# Fitting a nanobody to Stage II sporulation protein AA

A protein surface that mixes hydrocarbon, hydroxyl groups and charges poses an awkward chemical problem. A binder has to cover the nonpolar patches while offering a partner to each polar group that it shields from water. The largely helical site on Stage II sporulation protein AA (anti-sigma F factor antagonist) from Lishizhenia presented such a mixture to a nanobody. All structures and outcomes described here were computed from models of the interface, and none was measured.

Target sequence: MNIIHKIETASKGVLILFLQGRMLSNENFEELLGAIDKGMDEGNNNFIIDLQELTHLNSSGLNTLLKCFTKLRSAGGELVLTQVNSHIENIFEISKLKSIFNICASTREALNFLNAQEA

Starting nanobody: QVQLVESGGGLVQAGGSLRLSCAASGRFDGIYFMGWFRQAPGKERDIVAAILWSDGTTYYADSVKGRFTISRDNAKNTVYLQMNSLKPEDTAVYYCNADYRPPGSPRYHISWGQGTQVTVSS

The two are predicted to dock like this:
């Protein structure tokens, strides 16, 4: 089952990937990494991942988010996570990764964050 | 730009220990975190451990918890990985990275070292 249910251009060079359901399998991880790679090939280096509809995330899925983060930062871009529900936030806390990710409460805050990086 | 130089890799028997180090040099306004990733043959580069530069908060992959310890020396911009109780599945090229701000930049950037081979024989 696909974990990306919508992709939007939020502004020039910024894509939003909306995740849903259970991010637990290699197919899910490959889907996300592939979408990041395709968006980068199309000239986008800033990504927002909306986690509102994500219900399950295992350690491999968390590692995949970190791979996306490091890939974008290595290319001079940014990854911002938004709409993190309390269950997923607890996973970030337990794993000690919350402090590494850029987490914003809303898409507007994420865009403001990304625009400030351009200034 | 930051240069990262890893050292300490090598060949070791299962159950043995190695200590990796990685020094960041060059021009930068600050380091956000440094970390270790590894890449086994035929696999993608995966996280091993990371440490936040400001307060020393650490992260470990489940496969290395209790065996590996990441530490830092802020004055030397150096990160270390103490690897104990090594197993053959730890065999990989180990890469250091740093997440840092270039001089005058509001953006963070990740640079990688060239990697150091760790081989654990049974």
């Amino acid at each position: 089952m696909n974990i990306i249910h919508k992709i939007e251009t939020a502004s020039k060079g910024v894509l939003i990937l909306f995740l849903q359901g259970r991010m637990l399998s290699n197919e899910n991880f490959e889907e996300l990494l592939g979408a990041i790679d395709k968006g980068m090939d199309e000239g986008n280096n800033n990504f927002i991942i909306d986690l509102q509809e994500l219900t399950h995330l295992n350690s491999s899925g968390l590692n995949t988010l970190l791979k996306c983060f490091t890939k974008l930062r290595s290319a001079g871009g940014e990854l911002v996570l938004t709409q993190v529900n309390s269950h997923i936030e607890n996973i970030f806390e337990i794993s000690k990764l919350k402090s590494i990710f850029n987490i914003c409460a809303s898409t507007r805050e994420a865009l403001n964050f990304l625009n400030a990086q351009e200034a | 730009q930051v240069q990262l130089v890893e050292s300490g890799g090598g060949l070791v028997q299962a159950g043995g220990s190695l200590r990796l180090s990685c020094a960041a040099s060059g021009r930068f306004d600050g380091i956000y975190f440094m970390g270790w990733f590894r890449q086994a043959p035929g696999k993608e580069r995966d996280i091993v451990a990371a440490i936040l530069w400001s307060d020393g908060t650490t992260y470990y992959a489940d496969s290395v918890k209790g065996r590996f310890t990441i530490s830092r020396d802020n004055a030397k911009n150096t990160v270390y990985l103490q690897m104990n109780s090594l197993k053959p599945e730890d065999t990989a090229v180990y890469y250091c990275n740093a997440d840092y701000r270039p001089p005058g930049s509001p953006r963070y950037h990740i640079s990688w070292g060239q990697g150091t081979q760790v081989t654990v024989s049974s």

In the starting model, the nanobody's CDR3 loop lay against target T70, R73 and S74 and reached target Q117 and E118. CDR1 and CDR2 met target F69 and the region around target S99, while the framework touched target L66, K67, T70 and S74. Each variant was made from, and compared with, the best design so far, called the parent. Target residues are always labelled as such, and all others belong to the nanobody.

## T57S

T57 in CDR2 only grazed target K96, and T57S removed its methyl group. The mutation was predicted to be neutral, so the parent was kept. S57 made no lasting contact with the target, suggesting that the methyl group had contributed little.

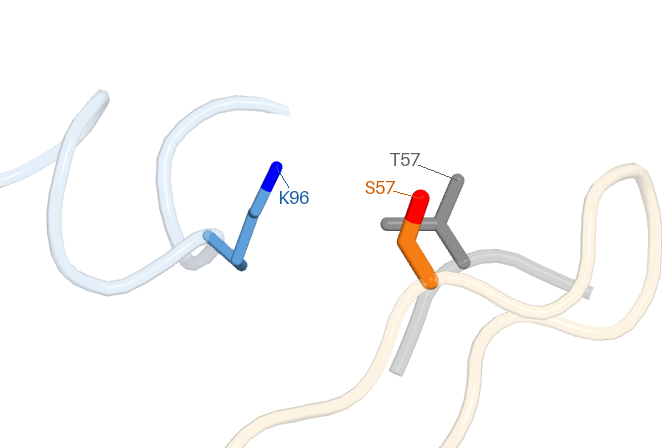
T57S near target K96, with the old side chain in gray, the new one in orange and the target in blue. Dashes in these pictures mark polar contacts in a single prediction; the discussion ignores those that don't recur across predictions.

## R107Y and Y108F

This variant combined R107Y and Y108F in CDR3. R107 had formed a salt bridge with target E118, rested against target Q117, and hydrogen-bonded to target N46 and the backbone of target G76. Y108 had lain against target R73.

Predicted binding was much weaker, and the pair was discarded. The variant could not be placed reliably on the target, so its contacts were unknown. Loss of the arginine's charge was a plausible cause, but the two mutations could not be judged separately.

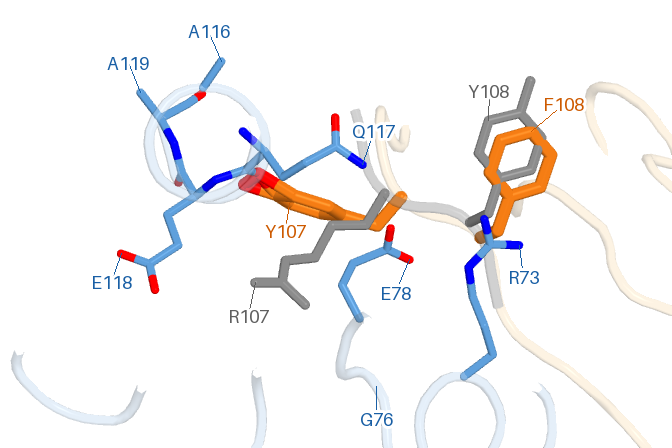
R107Y and Y108F, with target residues including R73, G76, Q117 and E118.

## I110V

I110V shortened a CDR3 side chain by one carbon. I110 had pressed against target T70 and R73, and its backbone had hydrogen-bonded to that of target R73. Computed binding went up, and the variant became the parent. V110 kept those interactions and also touched target S74, perhaps because a smaller side chain let the loop settle more closely on the helix.

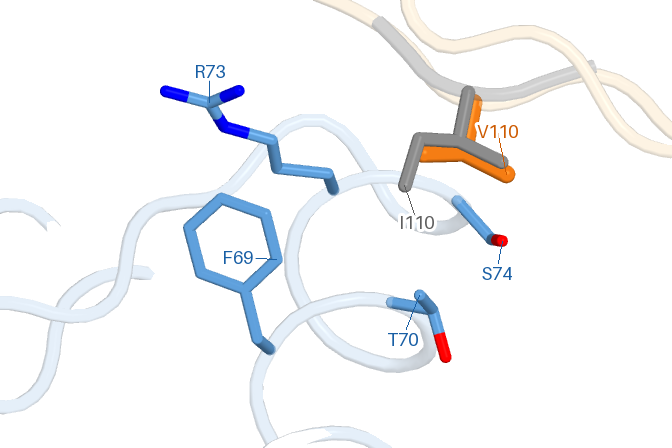
I110V beside target F69, T70, R73 and S74.

## R107T

In this parent, R107 paired with target E118, hydrogen-bonded to target N46, and met target Q117 through packing and a hydrogen bond to its backbone. R107T was predicted to be highly deleterious and was dropped.

T107 retained only the packing against target Q117, and elsewhere Y59 lost contact with target S95. Threonine, short and uncharged, probably could not replace the polar interactions made by arginine's long, positively charged side chain.

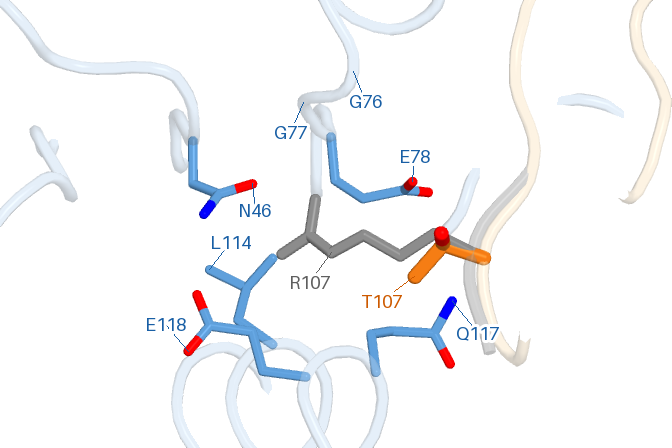
R107T among target residues including N46, G76, Q117 and E118.

## P106K

P106K exchanged a rigid CDR3 proline, which rested on target A119, for a flexible lysine. The change was predicted to be tolerated, but it was not adopted. K106 merely brushed target A116 and Q117, so the added charge apparently found no partner, and the proline's contact seemed dispensable.

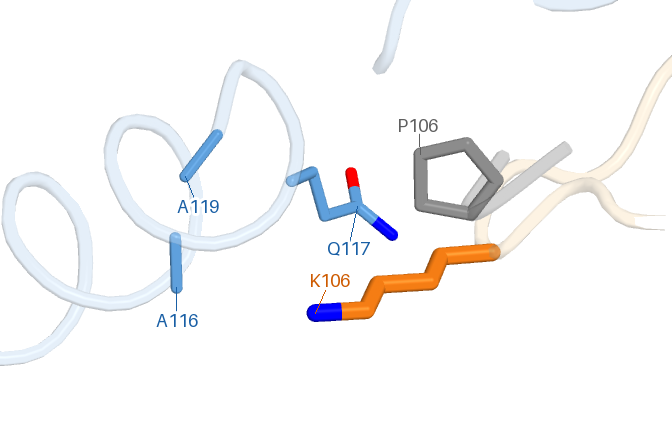
P106K near target A116, Q117 and A119.

## V110F

V110F put an aromatic ring where valine had touched target T70, R73 and S74 and shared a backbone hydrogen bond with target R73. Computed binding went down sharply, and valine stayed.

F110 reached target F69 while still touching target T70 and R73, but the backbone bond and the contact with target S74 disappeared. I47 and Y59 also parted from target N63, and Y59 from target S95. The ring may have propped the surfaces apart, gaining a local contact at the expense of the wider fit.

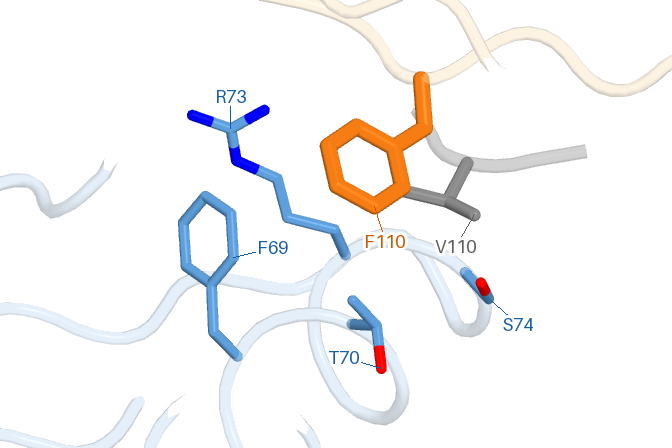
V110F with target F69, T70, R73 and S74.

## Y32N

Y32 in CDR1 leaned on target I100 and hydrogen-bonded to the backbone of target S99. Y32N replaced its ring with a small amide. The mutation was predicted to be beneficial and joined I110V in the parent.

N32 only skimmed target R73 and I100, so its own contacts did not explain the gain. However, the backbone of V110 acquired a hydrogen bond to target S74, hinting that removal of the ring let CDR3 sit differently.

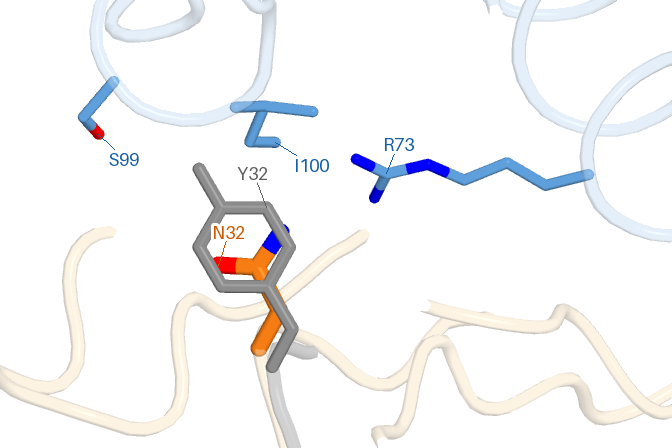
Y32N near target R73, S99 and I100.

## V110T

V110 now lay against target T70 and R73, with its backbone hydrogen-bonded to target R73 and S74. V110T swapped one methyl group for a hydroxyl. This was predicted to be severely damaging, and the parent was retained.

T110 touched target R73 and S74 but lost target T70 and the backbone bonds. Because threonine and valine have nearly the same shape, the comparison pointed to polarity: a hydroxyl is costly to bury without a partner.

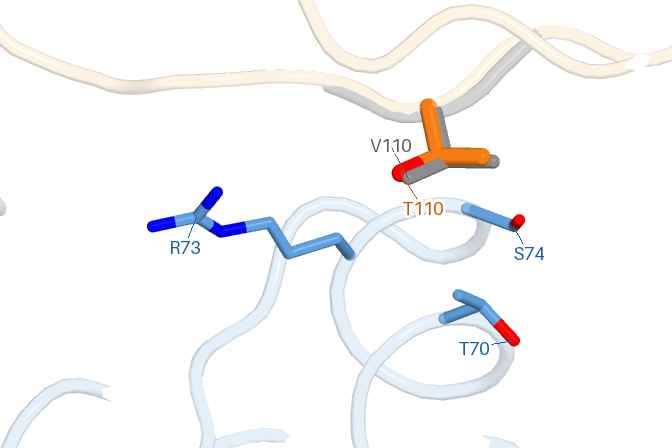
V110T beside target T70, R73 and S74.

## F33S

F33S removed a CDR1 ring that sat against target F69 and I100. Predicted binding was weaker, so phenylalanine remained. S33 had no persistent target contact, probably because serine was too short and polar to cover this hydrophobic patch.

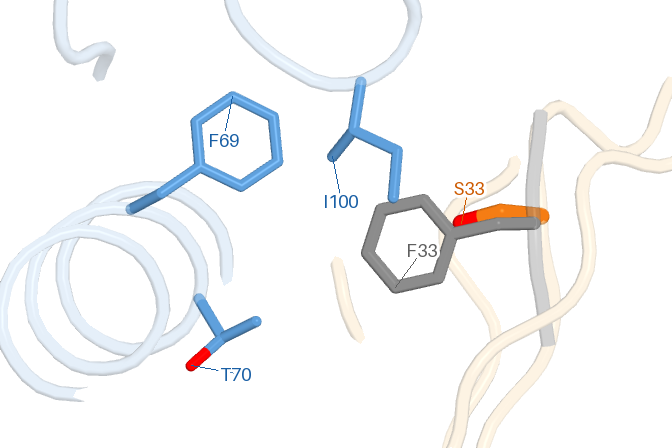
F33S with target F69, T70 and I100.

## L52I and N97T

L52I moved the branch point of a CDR2 side chain that contacted target I100, while N97T altered a CDR3 residue that lightly touched target T70. Together they were predicted to be advantageous, and both were carried forward.

I52 still met target I100, T97 had no stable target contact, and framework W112 gained packing against target T70. A subtle repositioning may have been responsible, but neither mutation could be credited alone.

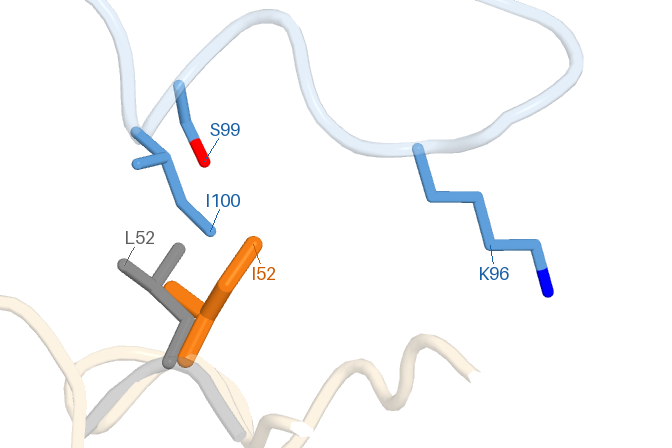
L52I near target K96, S99 and I100.

## Y108W and V110N

Y108W enlarged the ring lying on target R73. It came with V110N, which replaced the valine that touched target T70, R73 and S74 and hydrogen-bonded through its backbone to the latter two. Computed binding went down steeply, and neither mutation was kept.

W108 still touched target R73. N110 stayed against target T70 and R73 and hydrogen-bonded to target S74, but lost the backbone bond to target R73. F37 and W112 both left target T70. A polar residue at 110 was a reasonable suspect given V110T, although the tryptophan could also have contributed.

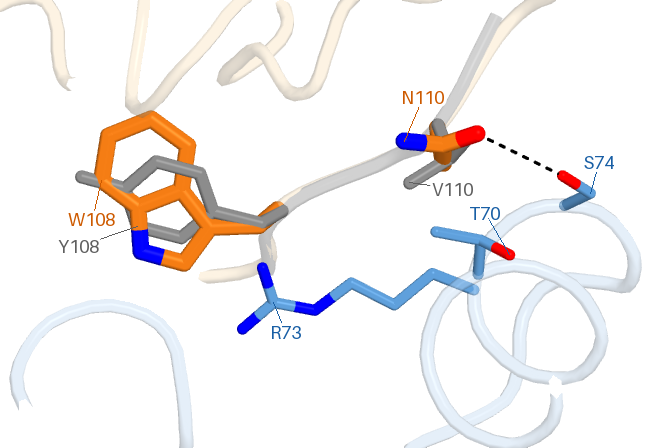
Y108W and V110N with target T70, R73 and S74.

## Y108I

Y108I replaced the tyrosine resting on target R73 with a branched aliphatic residue. It was predicted to be very harmful and was set aside.

I108 maintained that contact, but neighboring H109 lost its hydrogen bond to the backbone of target R73. Y59 also gave up target N63 and S95 while gaining target L66. Isoleucine branches close to the backbone, which may have distorted the loop at this position.

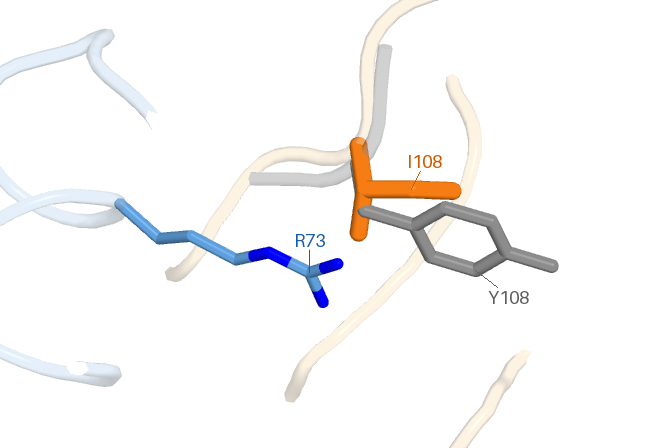
Y108I beside target R73.

## Y108E

Y108E placed a negative charge where the tyrosine ring had met target R73. Predicted binding was essentially unchanged, and the parent kept Y108.

E108 lay along target R73 and formed a salt bridge with it, while the backbone of R45 gained a hydrogen bond to target K67. The new carboxylate also approached target E78, so repulsion may have offset the attraction. An aromatic ring was evidently not required here in the models.

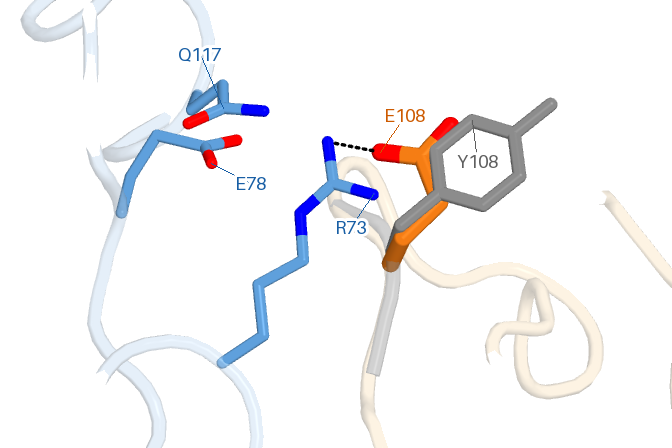
Y108E with target R73, E78 and Q117.

## V110I

V110I restored the starting residue in a parent that now carried Y32N, L52I and N97T. The valine had contacted target T70, R73 and S74, with backbone hydrogen bonds to the latter two. Predicted binding was far weaker, and the reversal was rejected.

I110 touched target T70 and R73 but lost target S74 and the backbone bonds. Isoleucine had allowed the bond to target R73 in the starting design, so the intervening mutations may have left less room for its extra carbon.

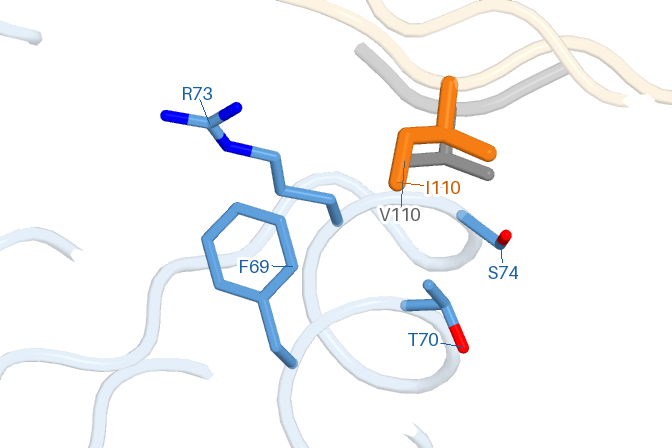
V110I near target F69, T70, R73 and S74.

## D99S and V110D

D99S removed a CDR3 carboxylate that lay against target R73 in a salt bridge. V110D introduced one in place of the valine seated on target T70, R73 and S74. The combination was predicted to be strongly deleterious and was not retained.

No dependable bound arrangement emerged from which to read new contacts. Losing the salt bridge and forcing a charge into a nonpolar position could each have contributed.

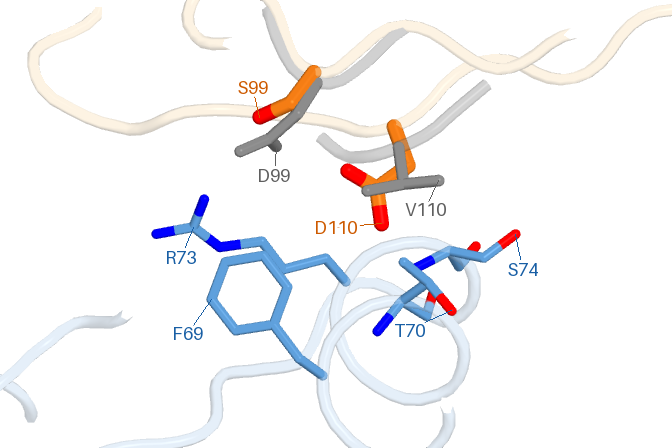
D99S and V110D laid onto the parent's pose, with target F69, T70, R73 and S74.

## I52V

I52V trimmed a carbon from the CDR2 side chain touching target I100. It was predicted to be harmless, though the parent stayed as it was. V52 preserved the contact, and N32 gained a hydrogen bond to the backbone of target I100. Either branched hydrocarbon seemed sufficient here.

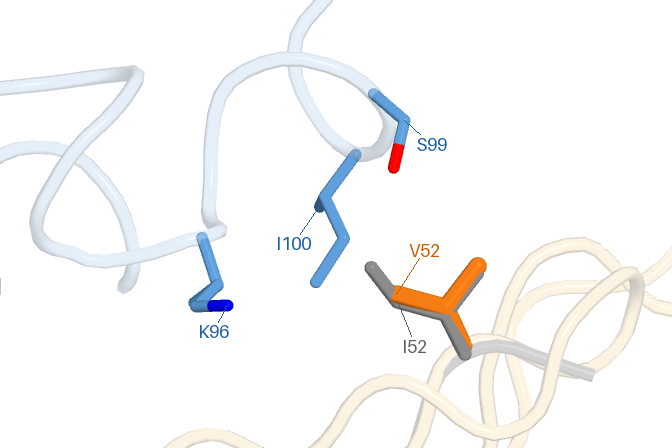
I52V beside target K96, S99 and I100.

## F33V and T57Y

F33V shrank the side chain covering target F69 and I100, while T57Y enlarged one that now rested on target K96. Computed binding went down markedly, and both mutations were left behind.

V33 touched target I100 but no longer reached target F69. Y57 lay against target S95 and K96 and hydrogen-bonded to the former's backbone. Y59 traded target S95 for target L66, I47 lost target L66, and V110 lost its backbone bond to target S74. Uncovering target F69 probably mattered, as F33S suggested, but crowding by the new tyrosine could not be excluded.

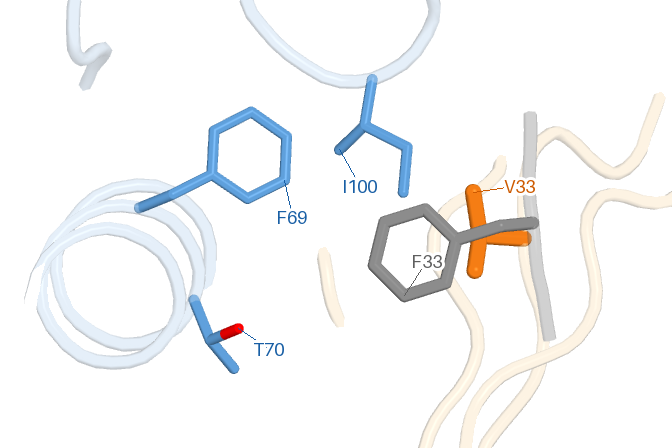
F33V with target F69, T70 and I100.

## The design carrying Y32N, L52I, N97T and I110V

The best design combined these four mutations, and its predicted binding was far stronger than that of the starting nanobody.

Final nanobody: QVQLVESGGGLVQAGGSLRLSCAASGRFDGINFMGWFRQAPGKERDIVAAIIWSDGTTYYADSVKGRFTISRDNAKNTVYLQMNSLKPEDTAVYYCTADYRPPGSPRYHVSWGQGTQVTVSS

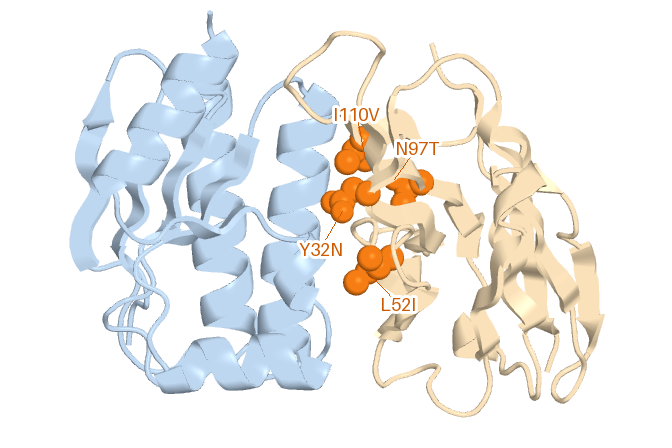
The final complex, with the target in pale blue, the nanobody in pale orange and the side chains that differ from the start as orange spheres.

## What this target wants from a binder

The predictions favored a CDR3 seated closely on target T70, R73 and S74. Position 110 did best with small, nonpolar valine, whose backbone hydrogen-bonded to target R73 and S74. Around it, D99 paired with target R73, H109 bonded to that residue's backbone, and W112 met target T70 and S74. Position 107 favored a long, positive arginine reaching target E118, while 108 accepted tyrosine or glutamate against target R73.

On the hydrophobic patch, the models favored phenylalanine at 33 over target F69 and I100, with isoleucine or valine at 52 and asparagine rather than tyrosine at 32. F37, D46, I47 and Y59 extended the interface across target N63, L66 and K67, although they were never varied. Serine at 57 and lysine at 106 made little difference.

The predictions argued against extra bulk or polarity at 110, isoleucine at 108, and removal of the arginine at 107 or the ring at 33. Overall, they favored preserving the close fit of CDR3 and its hydrogen bonds over gaining a new side-chain contact at their expense.